# Side-chain swaps in a minibinder for a Hymenobacter protein

The target was the T9SS type A sorting domain-containing protein from Hymenobacter.

Target sequence: MQLELTGLKAQGPVKVDVVNTLGQVVLQAKAPVRQGAVAETLDLSSLPTGIYSVRVHAQEGTVVKRLVKE

Starting binder: SSYEELFEAVIERVRRGDPELEETFRTIIDHFRANGERRDARRYERLLRELFRAARTDVAAARRALRELVRFLVELGLEPPD

Modelled complex:
Amino acid sequence: MQLELTGLKAQGPVKVDVVNTLGQVVLQAKAPVRQGAVAETLDLSSLPTGIYSVRVHAQEGTVVKRLVKE
Amino acid sequence: SSYEELFEAVIERVRRGDPELEETFRTIIDHFRANGERRDARRYERLLRELFRAARTDVAAARRALRELVRFLVELGLEPPD
Repeated sequence: MQLELTGLKAQGPVKVDVVNTLGQVVLQAKAPVRQGAVAETLDLSSLPTGIYSVRVHAQEGTVVKRLVKE
Repeated sequence: SSYEELFEAVIERVRRGDPELEETFRTIIDHFRANGERRDARRYERLLRELFRAARTDVAAARRALRELVRFLVELGLEPPD
């Protein structure tokens, strides 16, 4: 899965949590921020088909993205 | 681990008003709305209301609502089977 965010103020890597439909964190990663952007490929091969929330914990707040894994 | 342990944890998070869990539920509603699935959104919201109503006073009802939520998502391919 490709994670893309822009407009981030953070200079160092941000925490990324992948959360299933029942609120469990099923994957944790760190993503580098370059010029206010994240462009990172997450390896989701261990996760079953389903819907997930991708939580990106930046200094200015948490960004949540929806993910449907097929 | 078993769904029984997971359901206990979810119910406890509902009881304390865990904002990350509430955001998780919102993400699923937003999925239905973004795809024009209004009937699915309403059904999901109804089951959520039952879960929140029952979480402190009727654990059996809260567990039934959670099981129905999971079954519903499995039927739609949004959650893996049990």

All structures and outcomes here came from computer prediction, not from experiment.

## Trial 1: L78M

For the L78M variant, predicted binding strength shrank sharply from that of the starting design, the first running best. L78, in a binder loop, had rested against target I51 and shared a backbone-to-backbone hydrogen bond with it. The variant had no reliable placement on the target. Methionine keeps the same backbone groups, so leucine's branched shape probably mattered.

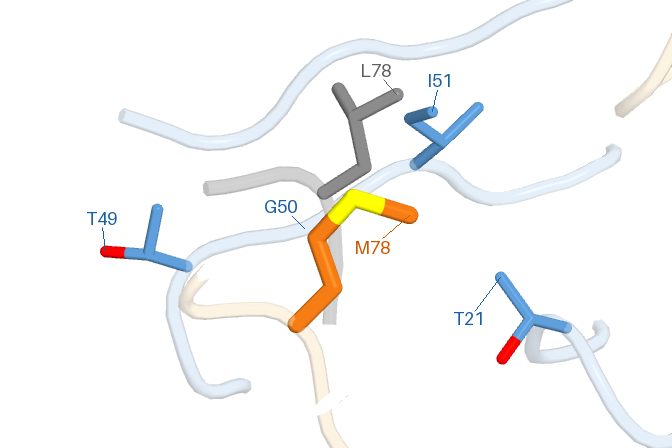
L78M near target T21, T49, G50 and I51, with the old side chain gray, the new one orange and target residues blue. These views use one predicted model apiece and draw its polar contacts as dashes; the description keeps to bonds found in a majority of the models.

## Trial 2: G77R

The G77R variant was predicted to be a far worse binder than the running best. Loop residue G77 had only grazed target T49 and G50, and the variant's position was uncertain. Glycine allows backbone angles that other residues resist, so arginine may have distorted the loop carrying L78.

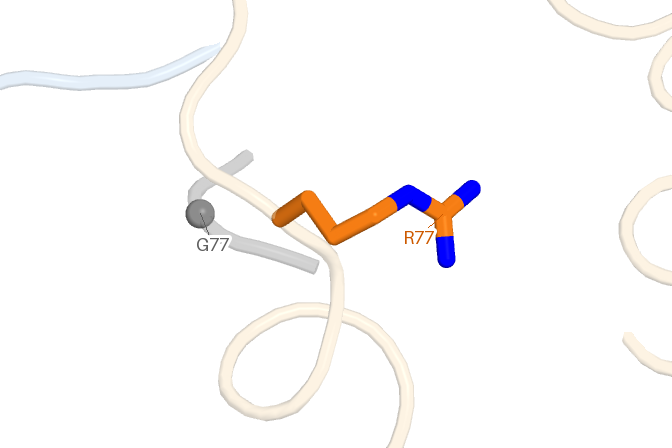
G77R, with no target residue close enough to draw.

## Trial 3: L6Y and R13L

Introduced together, L6Y and R13L severely impaired modelled binding. In binder helix 1, L6 had lain against target L22 and Q24, while R13 had touched target G23 and hydrogen-bonded to its backbone. No dependable complex emerged. A leucine side chain cannot make that bond, but the effects of the two swaps could not be separated.

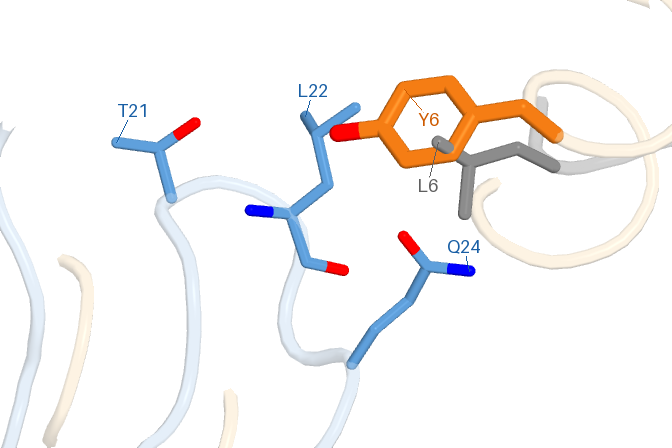
L6Y near target T21, L22 and Q24.

## Trial 4: P19Y

With P19Y, the complex was expected to form much less readily. P19, in binder helix 2, had no consistent contact with the target, and the variant found no settled position. The contacts did not explain this loss.

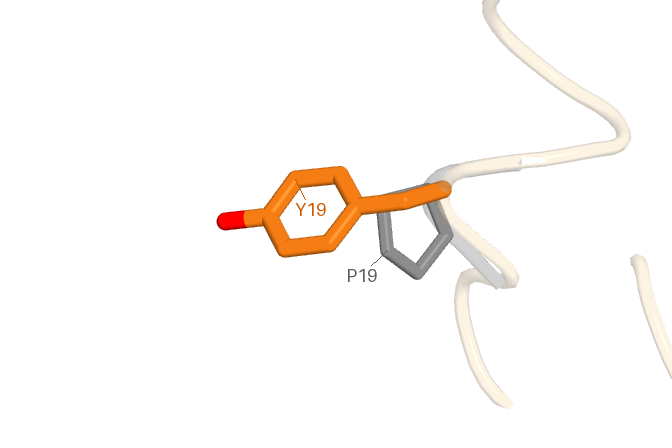
P19Y, with no target residue within drawing range.

## Trial 5: E23K

E23K made predicted binding much weaker. E23, in binder helix 2, had sat against target R55 and V64, whereas the lysine variant could not be placed with confidence. Turning a negative charge positive beside an arginine plausibly replaced attraction with repulsion.

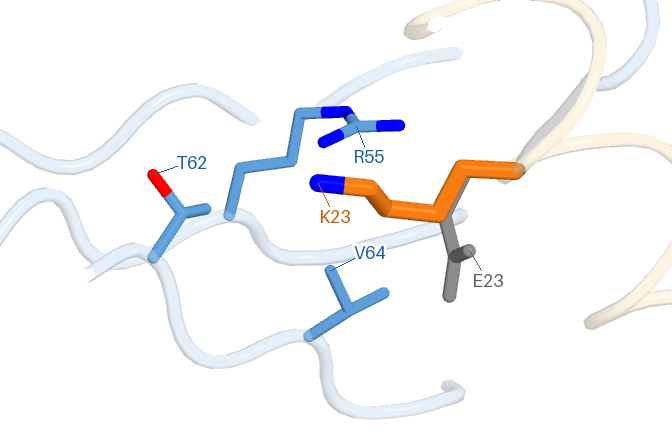
E23K near target R55, T62 and V64.

## Trial 6: I28N

For the I28N variant, computed binding strength fell. I28, in binder helix 2, had leaned on target T21, and the variant's arrangement on the target was unclear. Threonine offers a methyl group for nonpolar contact, which probably suited isoleucine better than a polar amide.

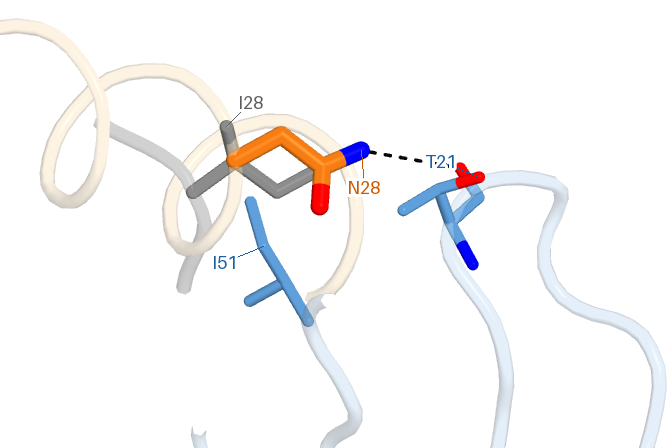
I28N near target T21 and I51.

## Trial 7: L6A

The L6A variant was modelled as a much poorer binder than the running best, with no trustworthy binding geometry. Alanine was probably too short to cover target L22 and Q24 as the binder's leucine had.

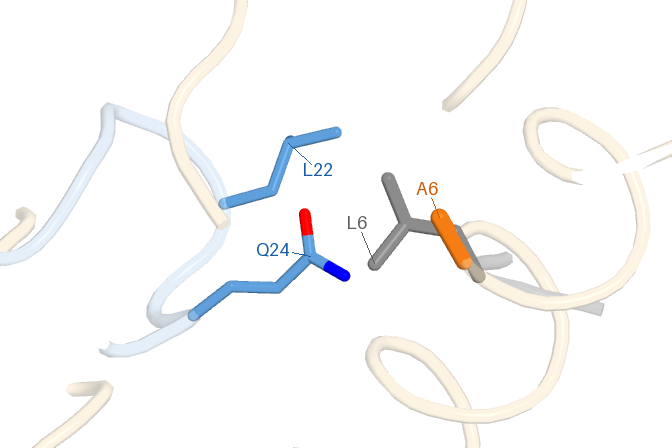
L6A near target L22 and Q24.

## Trial 8: E79R

Introducing E79R impaired predicted binding. E79, in the binder loop, had hydrogen-bonded to target T21, and the arginine variant lacked a well-defined complex. Arginine is longer and donates hydrogen bonds where glutamate accepts them, so it may have fitted this site poorly.

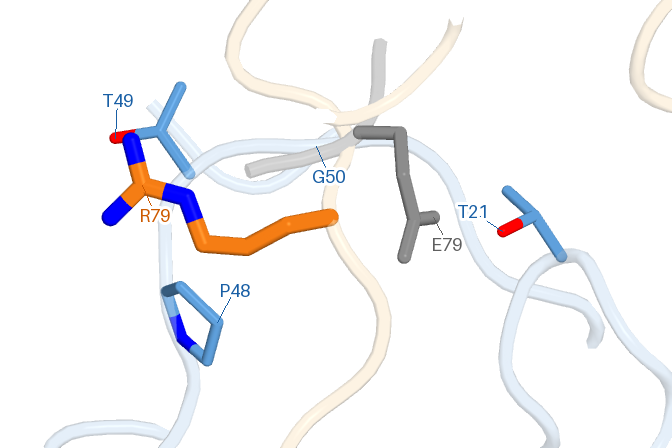
E79R near target T21, P48, T49 and G50.

## Trial 9: V70Y and L78S

After V70Y and L78S, the complex was predicted to form far less readily. V70, in binder helix 4, had touched target L22, and binder L78 had held target I51. The variant could not be positioned reliably. Crowding by tyrosine or loss of nonpolar surface with serine could each have been responsible.

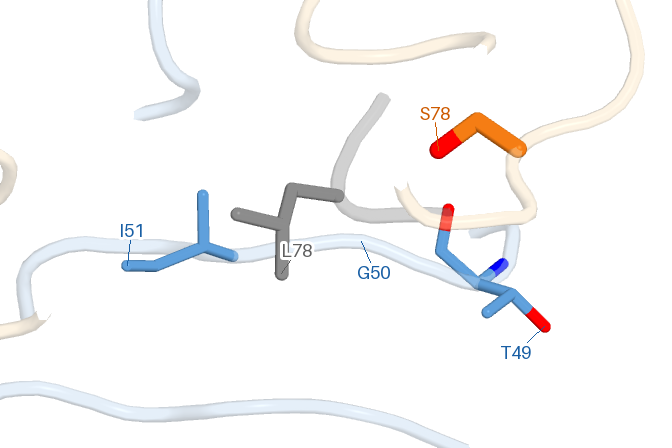
L78S near target T49, G50 and I51.

## Trial 10: L78K

L78K made computed binding far weaker and left the binder's placement in doubt. Lysine put a flexible, charged side chain where leucine had met target I51, presumably a poor match for that hydrophobic residue.

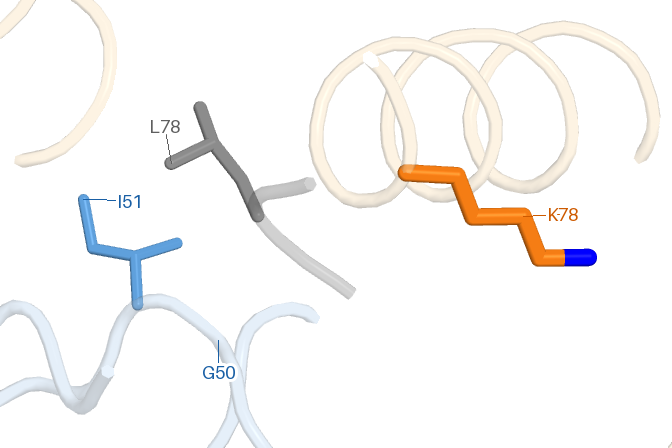
L78K near target G50 and I51.

## Trial 11: T24L

For the T24L variant, expected binding strength dropped. T24, in binder helix 2, had fitted against target T21 and G23, but no convincing complex was found with leucine. The longer side chain may have been too large for this close approach.

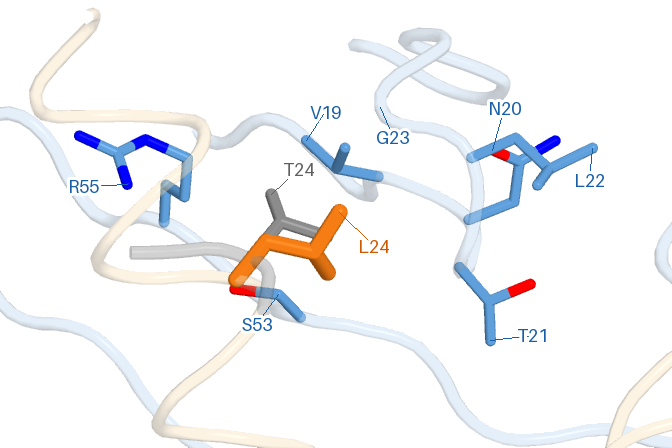
T24L near target V19, T21 and G23.

## Trial 12: T24V

The T24V variant was predicted to be a better binder than the running best, and it took over that role. Binder T24 had touched target T21 and G23; valine kept T21 and met target V19 instead of G23. Valine has nearly threonine's shape, with a methyl in place of the hydroxyl. Set beside T24L, this suggested a site that favored nonpolar surface but had little spare room.

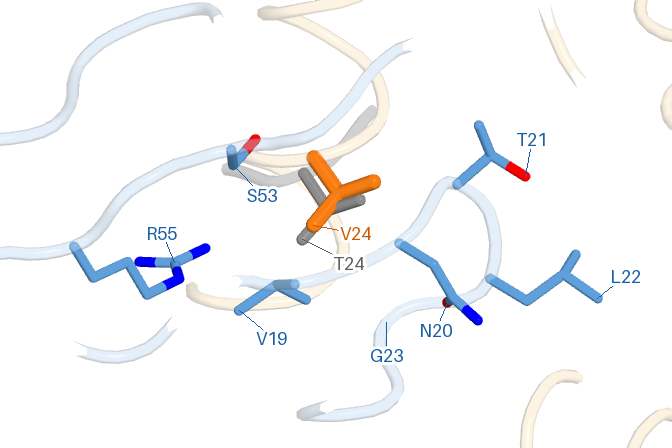
T24V near target V19, T21 and G23.

## Trial 13: I28T and L78M

Added to the running best, I28T and L78M badly impaired predicted binding, and the variant's position was unresolved. Binder I28 had by now touched both T21 and I51 of the target, so both swaps altered the cover over I51. L78M had already been very costly alone, leaving the share of I28T unknown.

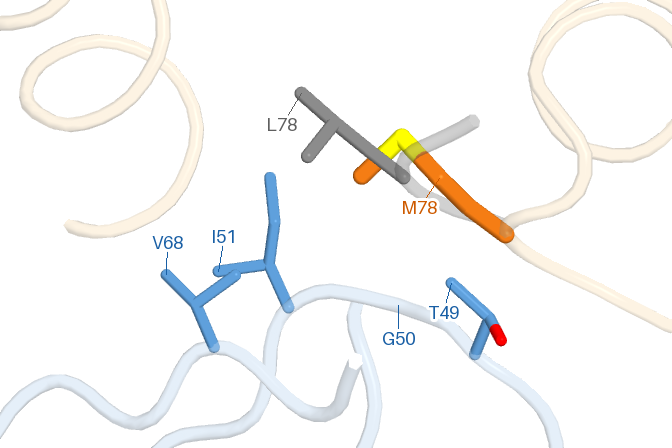
L78M near target T49, G50, I51 and V68.

## Trial 14: F25G and L78N

With F25G and L78N, the complex was expected to form much less readily, and no firm arrangement appeared. F25, in binder helix 2, had only brushed target T21, but glycine could have destabilized the helix. Asparagine also replaced the nonpolar leucine beside target I51. Neither swap was tested alone.

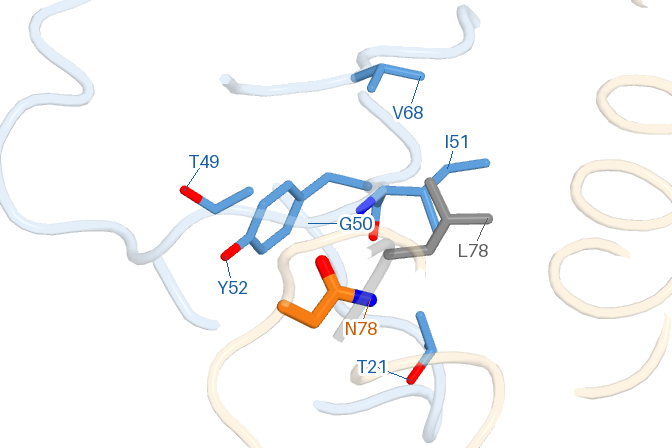
L78N near target T49, G50, I51 and Y52.

## Trial 15: L78A

L78A made modelled binding much weaker, with no reliable fit to the target. Alanine could in principle still form the backbone hydrogen bond to target I51. Together with L78M and L78K, this suggested that the site needed leucine's bulk and shape as well.

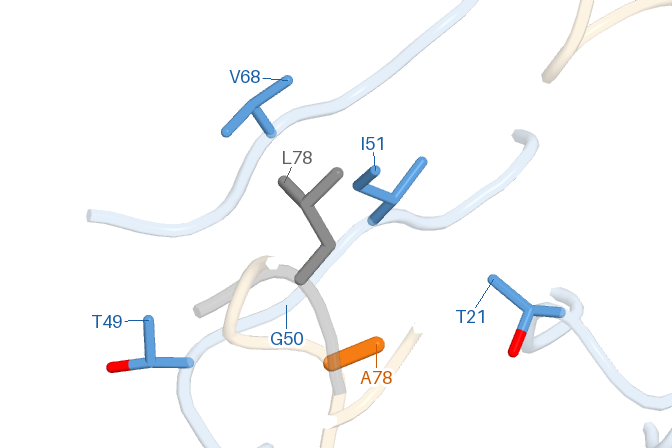
L78A near target T49, G50, I51 and V68.

## Trial 16: T27V

For the T27V variant, predicted binding strength grew greatly, and it became the running best. T27, in binder helix 2, had hydrogen-bonded to target S53 and lain against target R66. Valine gave up the bond but kept the R66 contact, and binder E20 gained a salt bridge with target R55.

A hydrogen bond at an interface must repay the cost of stripping water from its partners, and this one may have been worth little. Valine probably suited the nonpolar stretch of the arginine side chain better.

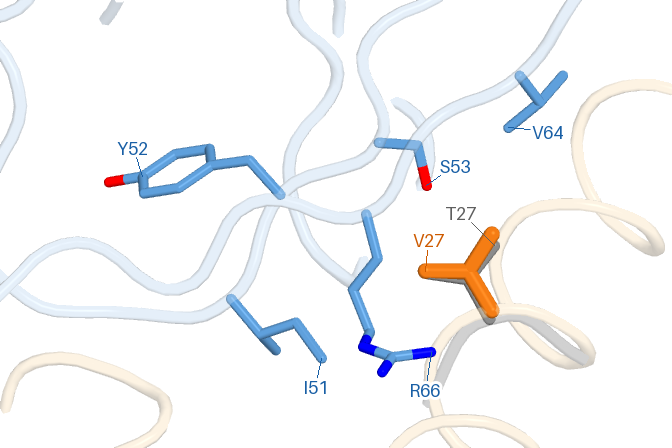
T27V near target I51, S53, V64 and R66.

## Trial 17: A34D

The A34D variant was computed to be a better binder than the running best, and the swap was kept. A34, in binder helix 2, had scarcely reached target R66, whereas aspartate formed a salt bridge with it. This charge pairing likely explained the gain, which came even though the bridge between binder E20 and target R55 was lost.

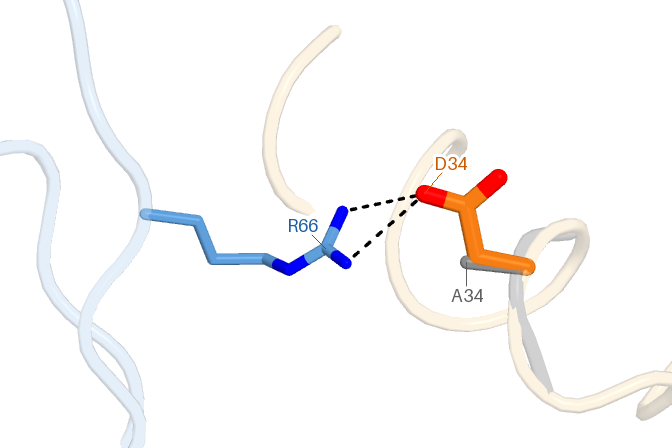
A34D near target R66.

## Trial 18: L6H and E79N

Introduced together, L6H and E79N improved predicted binding, and both were carried forward. Binder L6 had touched target L22 and Q24; histidine left L22 but stayed against Q24 and hydrogen-bonded to it. Target L22 gained a contact with binder Y3 and lost one with binder V70. In the binder loop, N79 touched and hydrogen-bonded to target T21 just as E79 had, so a negative charge seemed unnecessary there. The new bond to Q24 may have helped, but neither swap could be credited separately.

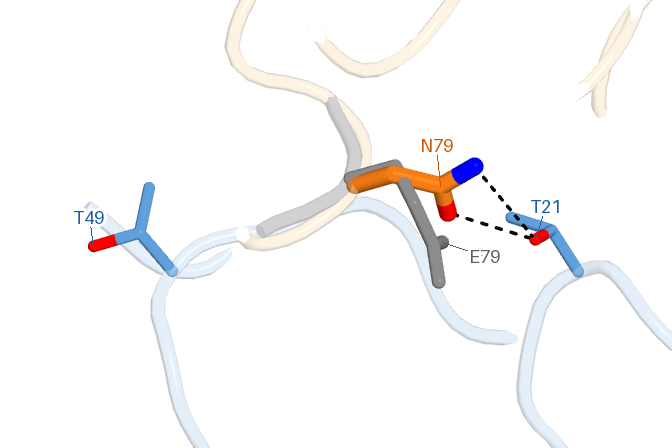
E79N near target T21 and T49.

## The resulting design

The best design overall carried L6H, T24V, T27V, A34D and E79N. It was predicted to bind far better than the starting design, and its interface was modelled with confidence.

Final binder: SSYEEHFEAVIERVRRGDPELEEVFRVIIDHFRDNGERRDARRYERLLRELFRAARTDVAAARRALRELVRFLVELGLNPPD

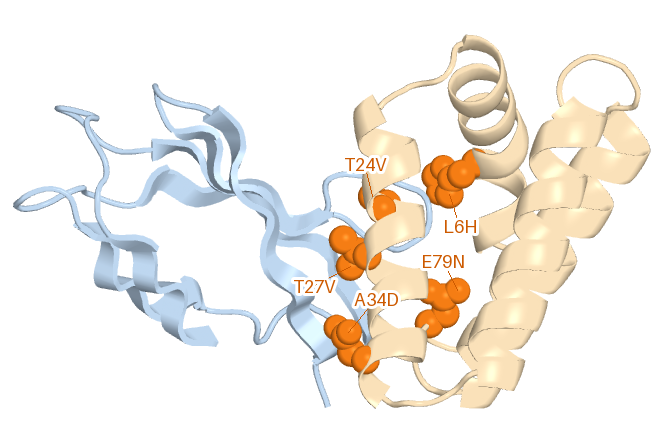
The whole final complex, with the target pale blue, the binder pale orange and side chains that differ from the start as orange spheres.

## What this target wants from a binder

The predictions favored nonpolar side chains of the right size at the center: valine at binder position 24 against target T21, valine at 27 against target R66, and isoleucine at 28 against target T21 and I51. In the loop, they favored keeping G77 and especially L78, which met target I51 through both side chain and backbone.

Acidic residues suited the target's arginines, with binder E23 pairing with R55 and binder D34 with R66 in the final model. Hydrogen bonds ran from binder H6 to target Q24, binder R13 to the backbone of target G23, and binder N79 to target T21, although H6 and N79 were favored only as a pair. Binder Y3 and V10 covered target L22.

The predictions argued against positive charge at binder positions 23 and 77 to 79, leucine at 24, asparagine at 28, alanine at 6, tyrosine at 19, and every tested replacement of L78.